Q: The target is a DUF5776 domain-containing protein from Limosilactobacillus coleohominis.

Target sequence: MGNEKVTITKSQRIYSAAGKNLPINLYQPVGTSGKDNVFIYKTTPNQGKTIHTQANERTYSQTKISTTNTAYLTTTETRWRYQNGFYKFLFIGTGMQNKLIHRTNTLYYPKGYVRLTVKQANQLKKRMNNSNQTTSALKQQMTTYVQQKVAAANTRDPPENKANQSTSAA

Starting minibinder: MSLVDELAEDFFEFRREVRENPENVLEIMKRYYRKFARRFSRELRRYWENAIEDFEENDEDVSDAIFTMFILFVNFLAEKAS

The predicted pose of the binder on its target:
């Protein structure tokens, strides 16, 4: 009676952390399994610091295709709240007020974004700037990334219970 | 000649052009956009336009332009393969 679960959903515009808002869905696997991912983004287009989703047991993060031409993040948090001042007063010292129960982050990216790890993005940038690269090598690289993009779409279209890293772990 | 052959050759030339003319990166990007725009879906056309507009405001690095155009070409190729 004196407490409840309160669920709040917030959305915000986000931008790629790969350079100057490049069309990259940047992520980093965490842990040894490669199934847990943090997603890396900015909240401003030009000068914002990079931010990543939380890597903890109470947080689930996933990606979906944006139906708009913008990237955005929707965060849903469920927390404990005590409703009246008497119970709030009793439980101030316990750490129960506003305690996180769970958080779901959903990053929506326009269809044209390519999903890369931090390492993959850096390697690709280096290779593209190599003046010795031949047209045959460029063809092979384009084909590889097209195949990765097509394969990811087939396993995540629609993205329901598949973790956002299941295709990247393969 | 396949689309991937065409795009690989065009990207090779794009990279050479922007390295030789670093002050003209935006103009060069716009020229390649105009070359391909009639073959784009509406969604892909707006995506390319947004990416190019991001370069108009700033001192854009040649390296970032090369990386961006590669990704834009991959998206064009992927759209035609699906």
């Amino acid at each position: 009676m004196g407490n409840e679960k309160v669920t709040i959903t917030k959305s915000q515009r986000i931008y790629s952390a790969a350079g100057k808002n490049l069309p990259i869905n940047l992520y980093q696997p965490v842990g040894t399994s490669g199934k847990d991912n943090v997603f890396i983004y900015k909240t401003t287009p030009n000068q914002g610091k990079t931010i990543h989703t939380q890597a903890n047991e109470r947080t689930y993060s996933q990606t979906k295709i944006s139906t708009t031409n913008t990237a955005y993040l929707t965060t849903t948090e469920t927390r404990w709240r005590y409703q009246n001042g008497f119970y709030k007063f009793l439980f101030i010292g316990t750490g129960m007020q506003n305690k996180l129960i769970h958080r779901t982050n959903t990053l929506y990216y326009p269809k044209g974004y390519v999903r890369l790890t931090v390492k993959q993005a850096n390697q690709l940038k280096k290779r593209m700037n190599n003046s010795n690269q031949t047209t045959s090598a460029l063809k092979q690289q384009m084909t590889t990334y097209v195949q990765q993009k097509v394969a990811a779409a087939n396993t995540r279209d629609p993205p329901e219970n598949k973790a956002n890293q299941s295709t990247s772990a393969a | 000649m396949s689309l991937v052959d065409e795009l690989a050759e065009d990207f090779f030339e794009f990279r050479r052009e922007v390295r030789e003319n670093p002050e003209n990166v935006l103009e060069i990007m716009k020229r390649y956009y105009r070359k391909f725009a009639r073959r784009f879906s509406r969604e892909l056309r707006r995506y390319w336009e947004n990416a190019i507009e991001d370069f108009e405001e700033n001192d854009e690095d040649v390296s970032d332009a090369i990386f961006t155009m590669f990704i834009l070409f991959v998206n064009f190729l992927a759209e035609k393969a699906s």

The structures and the effects of each mutation are computed predictions, not measurements.

Q: Are R19→K and N75→S predicted to make the binder less effective at binding the target?

A: No, more effective, and both carry forward. On binder helix 1, K19 keeps arginine's hydrogen bond to the target's N129 backbone but packs less. On helix 4, S75 still bonds to the target's G112 backbone but no longer to K149. Binder E9 newly touches target T135, though the contacts don't clearly explain the gain.

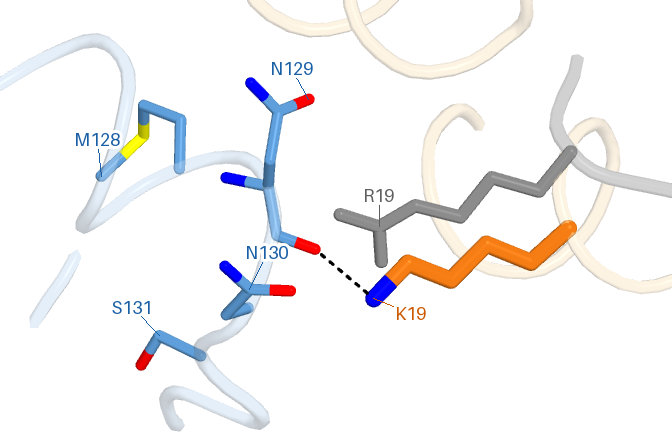
R19→K beside target M128, N129, N130 and S131, with the old side chain gray, the new one orange and target residues blue. These views use one predicted model apiece and draw its polar contacts as dashes; the text counts only contacts that most of the models share.

Q: Is the variant with D5→W, R46→Y and A81→F a predicted upgrade over the best design so far?

A: No, it's a sideways move, and isn't kept. On helix 1, W5 gives up aspartate's salt bridge to target K139. Neither it nor Y46 finds a steady partner, and F81 only grazes target V150. The new rings bury little against the target, and the salt bridge appears dispensable.

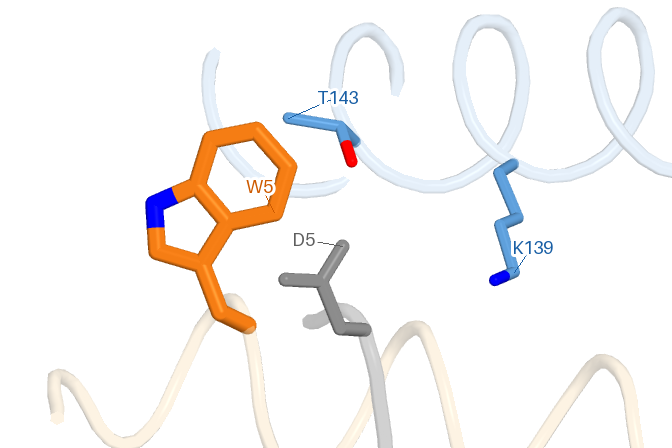
D5→W with target K139 and T143.

Q: True or false: with S63→V and S75→V, predicted binding is weaker than for the best design so far.

A: False; it is roughly equal, so both serines stay. On helix 4, position 63 shifts its packing from target N129 to K125. V75 has no hydroxyl to bond with target G112 and merely brushes its surroundings. Binder K19 gains a hydrogen bond to target S131, which may compensate.

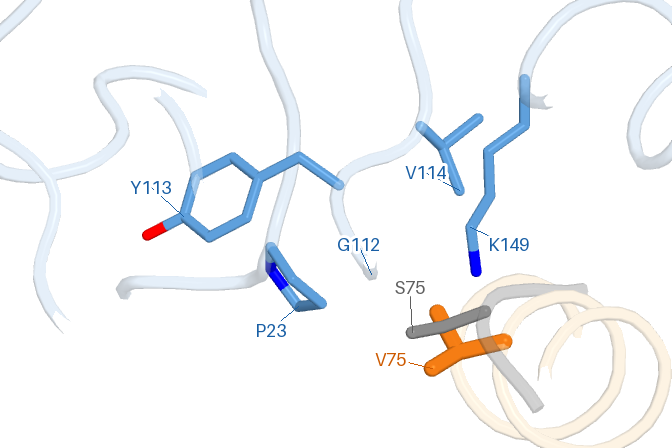
S75→V among target P23, G112, V114 and K149.

Q: Do A8→F, N50→D and S75→D together hurt or help predicted binding?

A: They hurt greatly. On helix 1, A8 fits against target L138 and K139. Phenylalanine also reaches T135 and M142, but binder D5, L7 and E9 lose packing, suggesting that the ring wedges the helices apart. D75 trades the bond to target G112 for a salt bridge with K149, and position 50 has no steady contact either way.

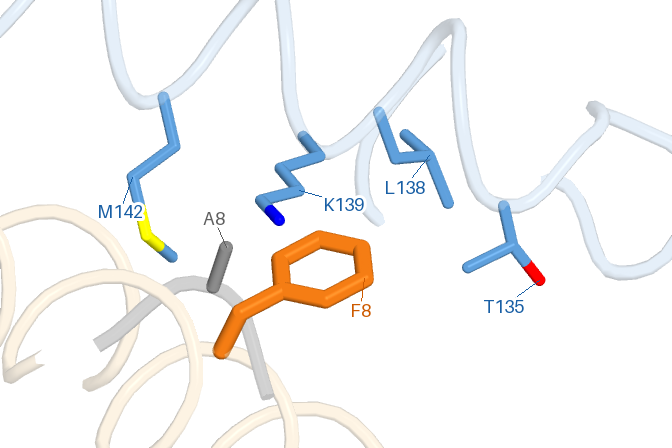
A8→F against target T135, L138, K139 and M142.

Q: Classify the predicted effect of K19→R, F67→H and F70→Q as affinity-enhancing, affinity-reducing or neutral.

A: Strongly affinity-reducing, with no reliable bound arrangement emerging. On helix 4, F67 normally lies against target L22, I24, L124 and K125, and F70 against L124, M128, Q141, M142 and Y145. Polar replacements probably suit this largely greasy surface poorly. R19 is a less likely cause, since the starting design docks with it.

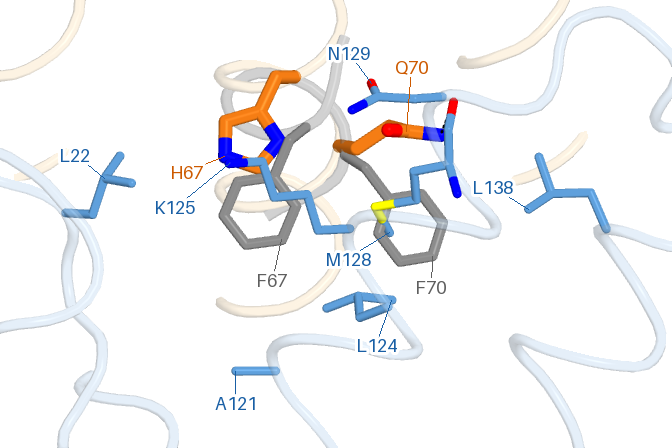
F70→Q and F67→H with target L22, L124, K125, M128 and L138.

Q: Should we expect A8→F, F12→L and E60→G to make the binder less effective?

A: Yes, far less effective in the prediction. F8 again coincides with lost packing at binder D5, L7 and E9, strengthening the case for crowding. L12 touches target T135 in place of Q133, T134 and L138, while glycine in the binder's loop removes E60's salt bridge to target K20. Any of these could contribute.

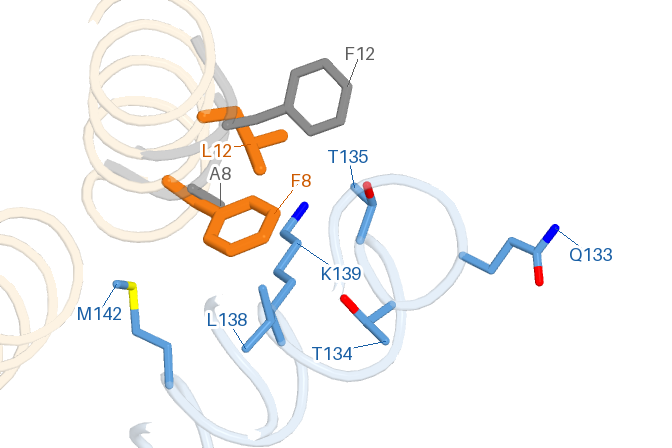
A8→F and F12→L near target Q133, T135, L138 and M142.

Q: Would R15→T, K19→N and S75→H be a computed upgrade in binding?

A: No, a downgrade. From helix 1, R15 hydrogen-bonds to the target backbone at M128, S131 and Q133, and K19 to that of N129. Threonine and asparagine make no steady contact, probably because they are too short. H75 packs against target P23 and G112 but loses serine's hydrogen bond.

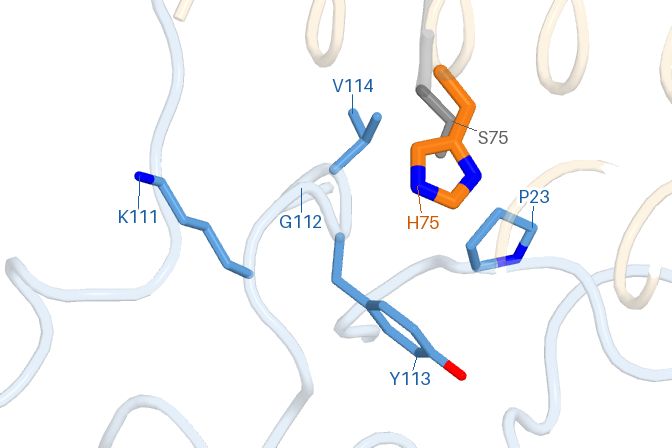
S75→H beside target P23, G112 and Y113.

Q: True or false: the variant with V4→Q, F70→Y and S82→A is predicted to bind less tightly than the best design so far.

A: True, much less tightly. Y70 keeps most of phenylalanine's partners but loses target Y145, and its hydroxyl may be costly to bury near L124, M128 and M142. Q4 leaves target K139, where valine packed, so it may share the blame. The terminal residue 82 only skims target K111 in either form.

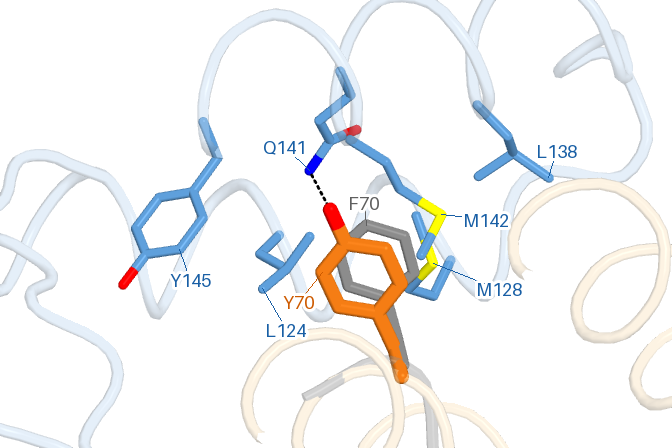
F70→Y among target L124, M128, M142 and Y145.

Q: What about A51→L and V74→Q: do they hurt or help modelled binding?

A: They hurt. L51, on helix 3, loses alanine's faint contact with target L22. Q74, on helix 4, keeps target V114 and M142 and adds Y145, but binder F11 and F70 lose packing on M142 and Y145 respectively. A longer, polar side chain may disturb this hydrophobic cluster.

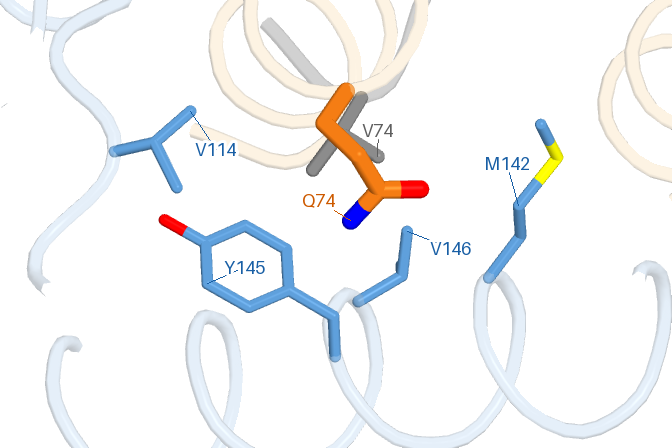
V74→Q with target V114, M142, Y145 and V146.

Q: How would you classify the predicted effect on affinity of Y47→L, S75→N and S82→A?

A: Affinity-enhancing, and this becomes the best design so far. On helix 3, L47 retains target P23 but lets go of Y113. The restored N75 hydrogen-bonds to target K149 instead of G112, and A82 has no steady contact. Binder K19 and S63 gain hydrogen bonds to target S131 and N129. That polar network may help, though no single mutation can be credited.

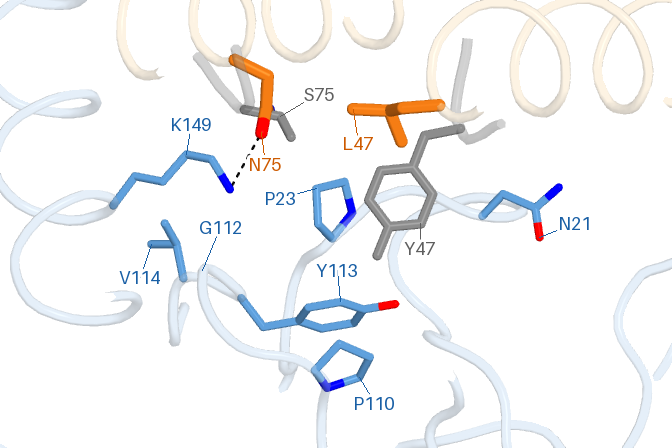
Y47→L and S75→N near target P23, G112, Y113 and K149.

Q: Do S63→D and N75→A leave the binder less effective, according to the predictions?

A: Yes, predicted binding is much weaker. D63 still touches target N129 but loses serine's hydrogen bonds to it. A75 rests against target G112 and cannot bond to K149. Losing polar anchors at both ends of helix 4 plausibly explains the drop.

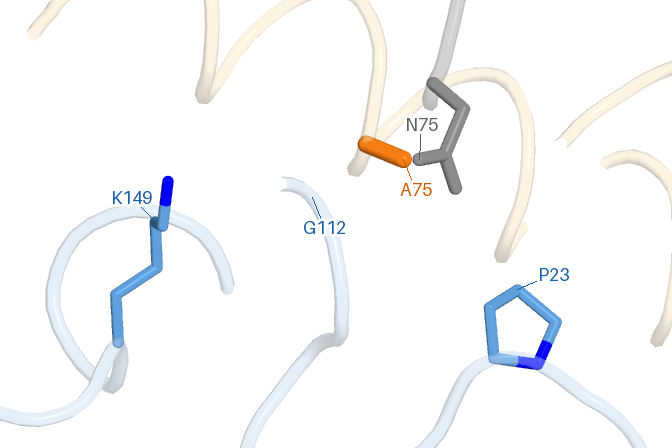
N75→A with target P23, G112 and K149.

Q: Is combining R15→M, D59→Y and D64→Y a predicted upgrade?

A: No, a large downgrade. M15 packs against target Q133 and L138 but cannot replace arginine's hydrogen bonds, and binder K19 loses its own too. On helix 4, Y64 swaps a salt bridge with target K125 for packing on target G19 and L22. Loop position 59 stays out of steady contact. Extra packing seems a poor exchange for these polar links.

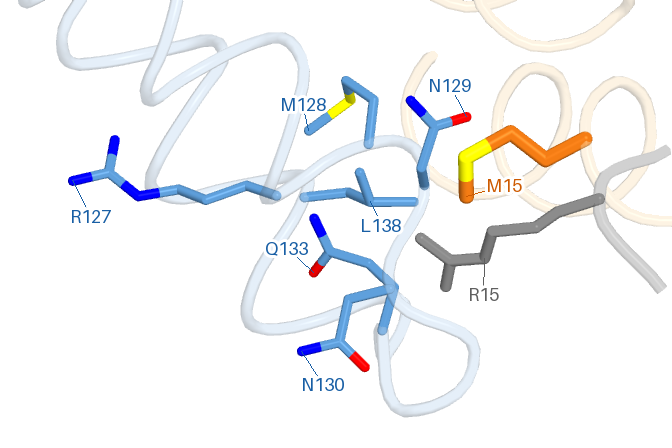
R15→M beside target M128, N129, Q133 and L138.

Q: True or false: D59→W, S63→N and A78→Y weaken predicted binding relative to the best design so far.

A: True, by a lot. N63 touches target N129 without serine's hydrogen bonds, and W59 finds no steady partner. On helix 4, Y78 adds target V150 to alanine's V146 and K149, but binder L47 and I66 lose contacts. The ring may be too bulky for this close approach between helices.

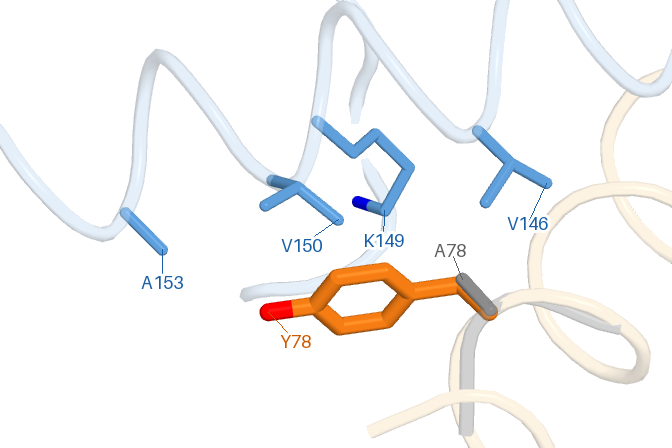
A78→Y near target V146, K149 and V150, with the old binder laid onto the new pose.

Q: Are K19→M and V74→Y expected to hurt or help binding?

A: They hurt badly in the prediction. M19 loses lysine's hydrogen bonds to target N129 and S131. Y74 reaches target V114, V146 and K149 and bonds to the Y145 backbone, but leaves M142, while binder I71 loses packing. As with glutamine, a larger residue here may unsettle its neighbours.

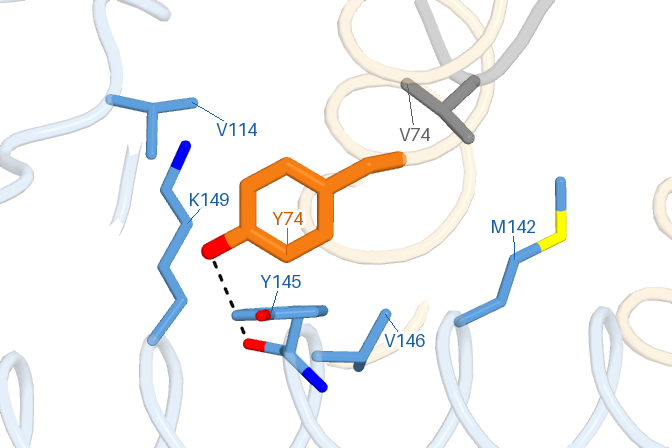
V74→Y among target V114, M142, Y145, V146 and K149.

Q: Are R15→S, I71→G and N75→D predicted to be affinity-enhancing, affinity-reducing or neutral?

A: Strongly affinity-reducing, and the binder's placement becomes too uncertain to read new contacts. Serine probably cannot span R15's reach to target M128 and Q133. Glycine removes the side chain that packed on target L22, I24 and Y145, and may destabilize helix 4. D75 replaces the amide that bonded to target K149; its share of the loss is unclear.

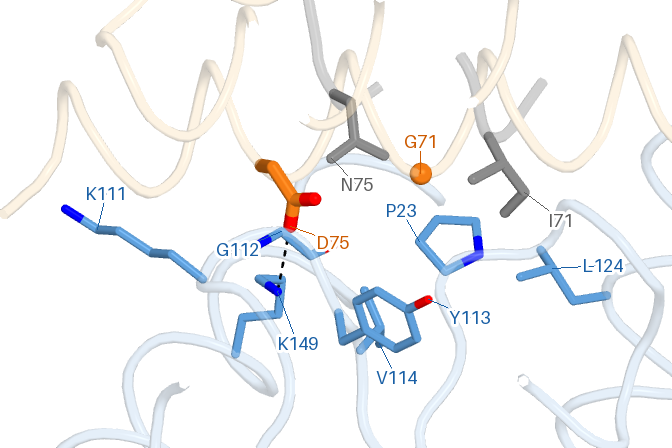
N75→D and I71→G with target P23, G112, L124 and K149.

Q: Which design comes out best overall?

A: The one carrying R19→K, Y47→L and S82→A, with position 75 back to asparagine. It is predicted to bind far better than the starting design, with a confidently modelled interface.

Its sequence: MSLVDELAEDFFEFRREVKENPENVLEIMKRYYRKFARRFSRELRRLWENAIEDFEENDEDVSDAIFTMFILFVNFLAEKAA

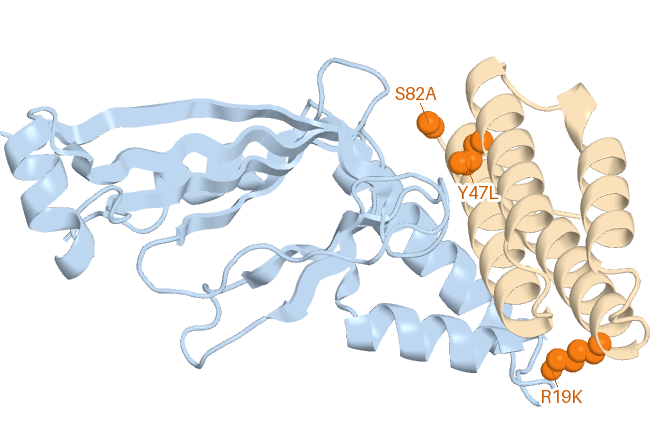
The whole final complex, with the target pale blue, the binder pale orange and side chains that differ from the start as orange spheres.

Q: What does this target want from a binder?

A: The predictions favor a hydrophobic core, with binder F11, F67, F70, I71 and V74 covering target L22, I24, L124, M128, L138, M142 and Y145. They favor small residues at binder positions 8 and 78, where helices approach closely, and the best design has leucine at 47 against target P23.

Around that core, they favor long hydrogen-bond donors, binder R15 and K19, reaching the target's M128 to Q133 stretch, and acidic D64 facing target K125. Binder S63 and N75 bond to target N129 and K149, although valines at both positions were tolerated in an earlier background.

Since mutations came in groups, the cautions are inferences: avoid polar groups or glycine in the core, bulky rings at binder positions 8, 74 and 78, and short or nonpolar replacements at 15 and 19. Extra contacts at one position often come with lost contacts elsewhere.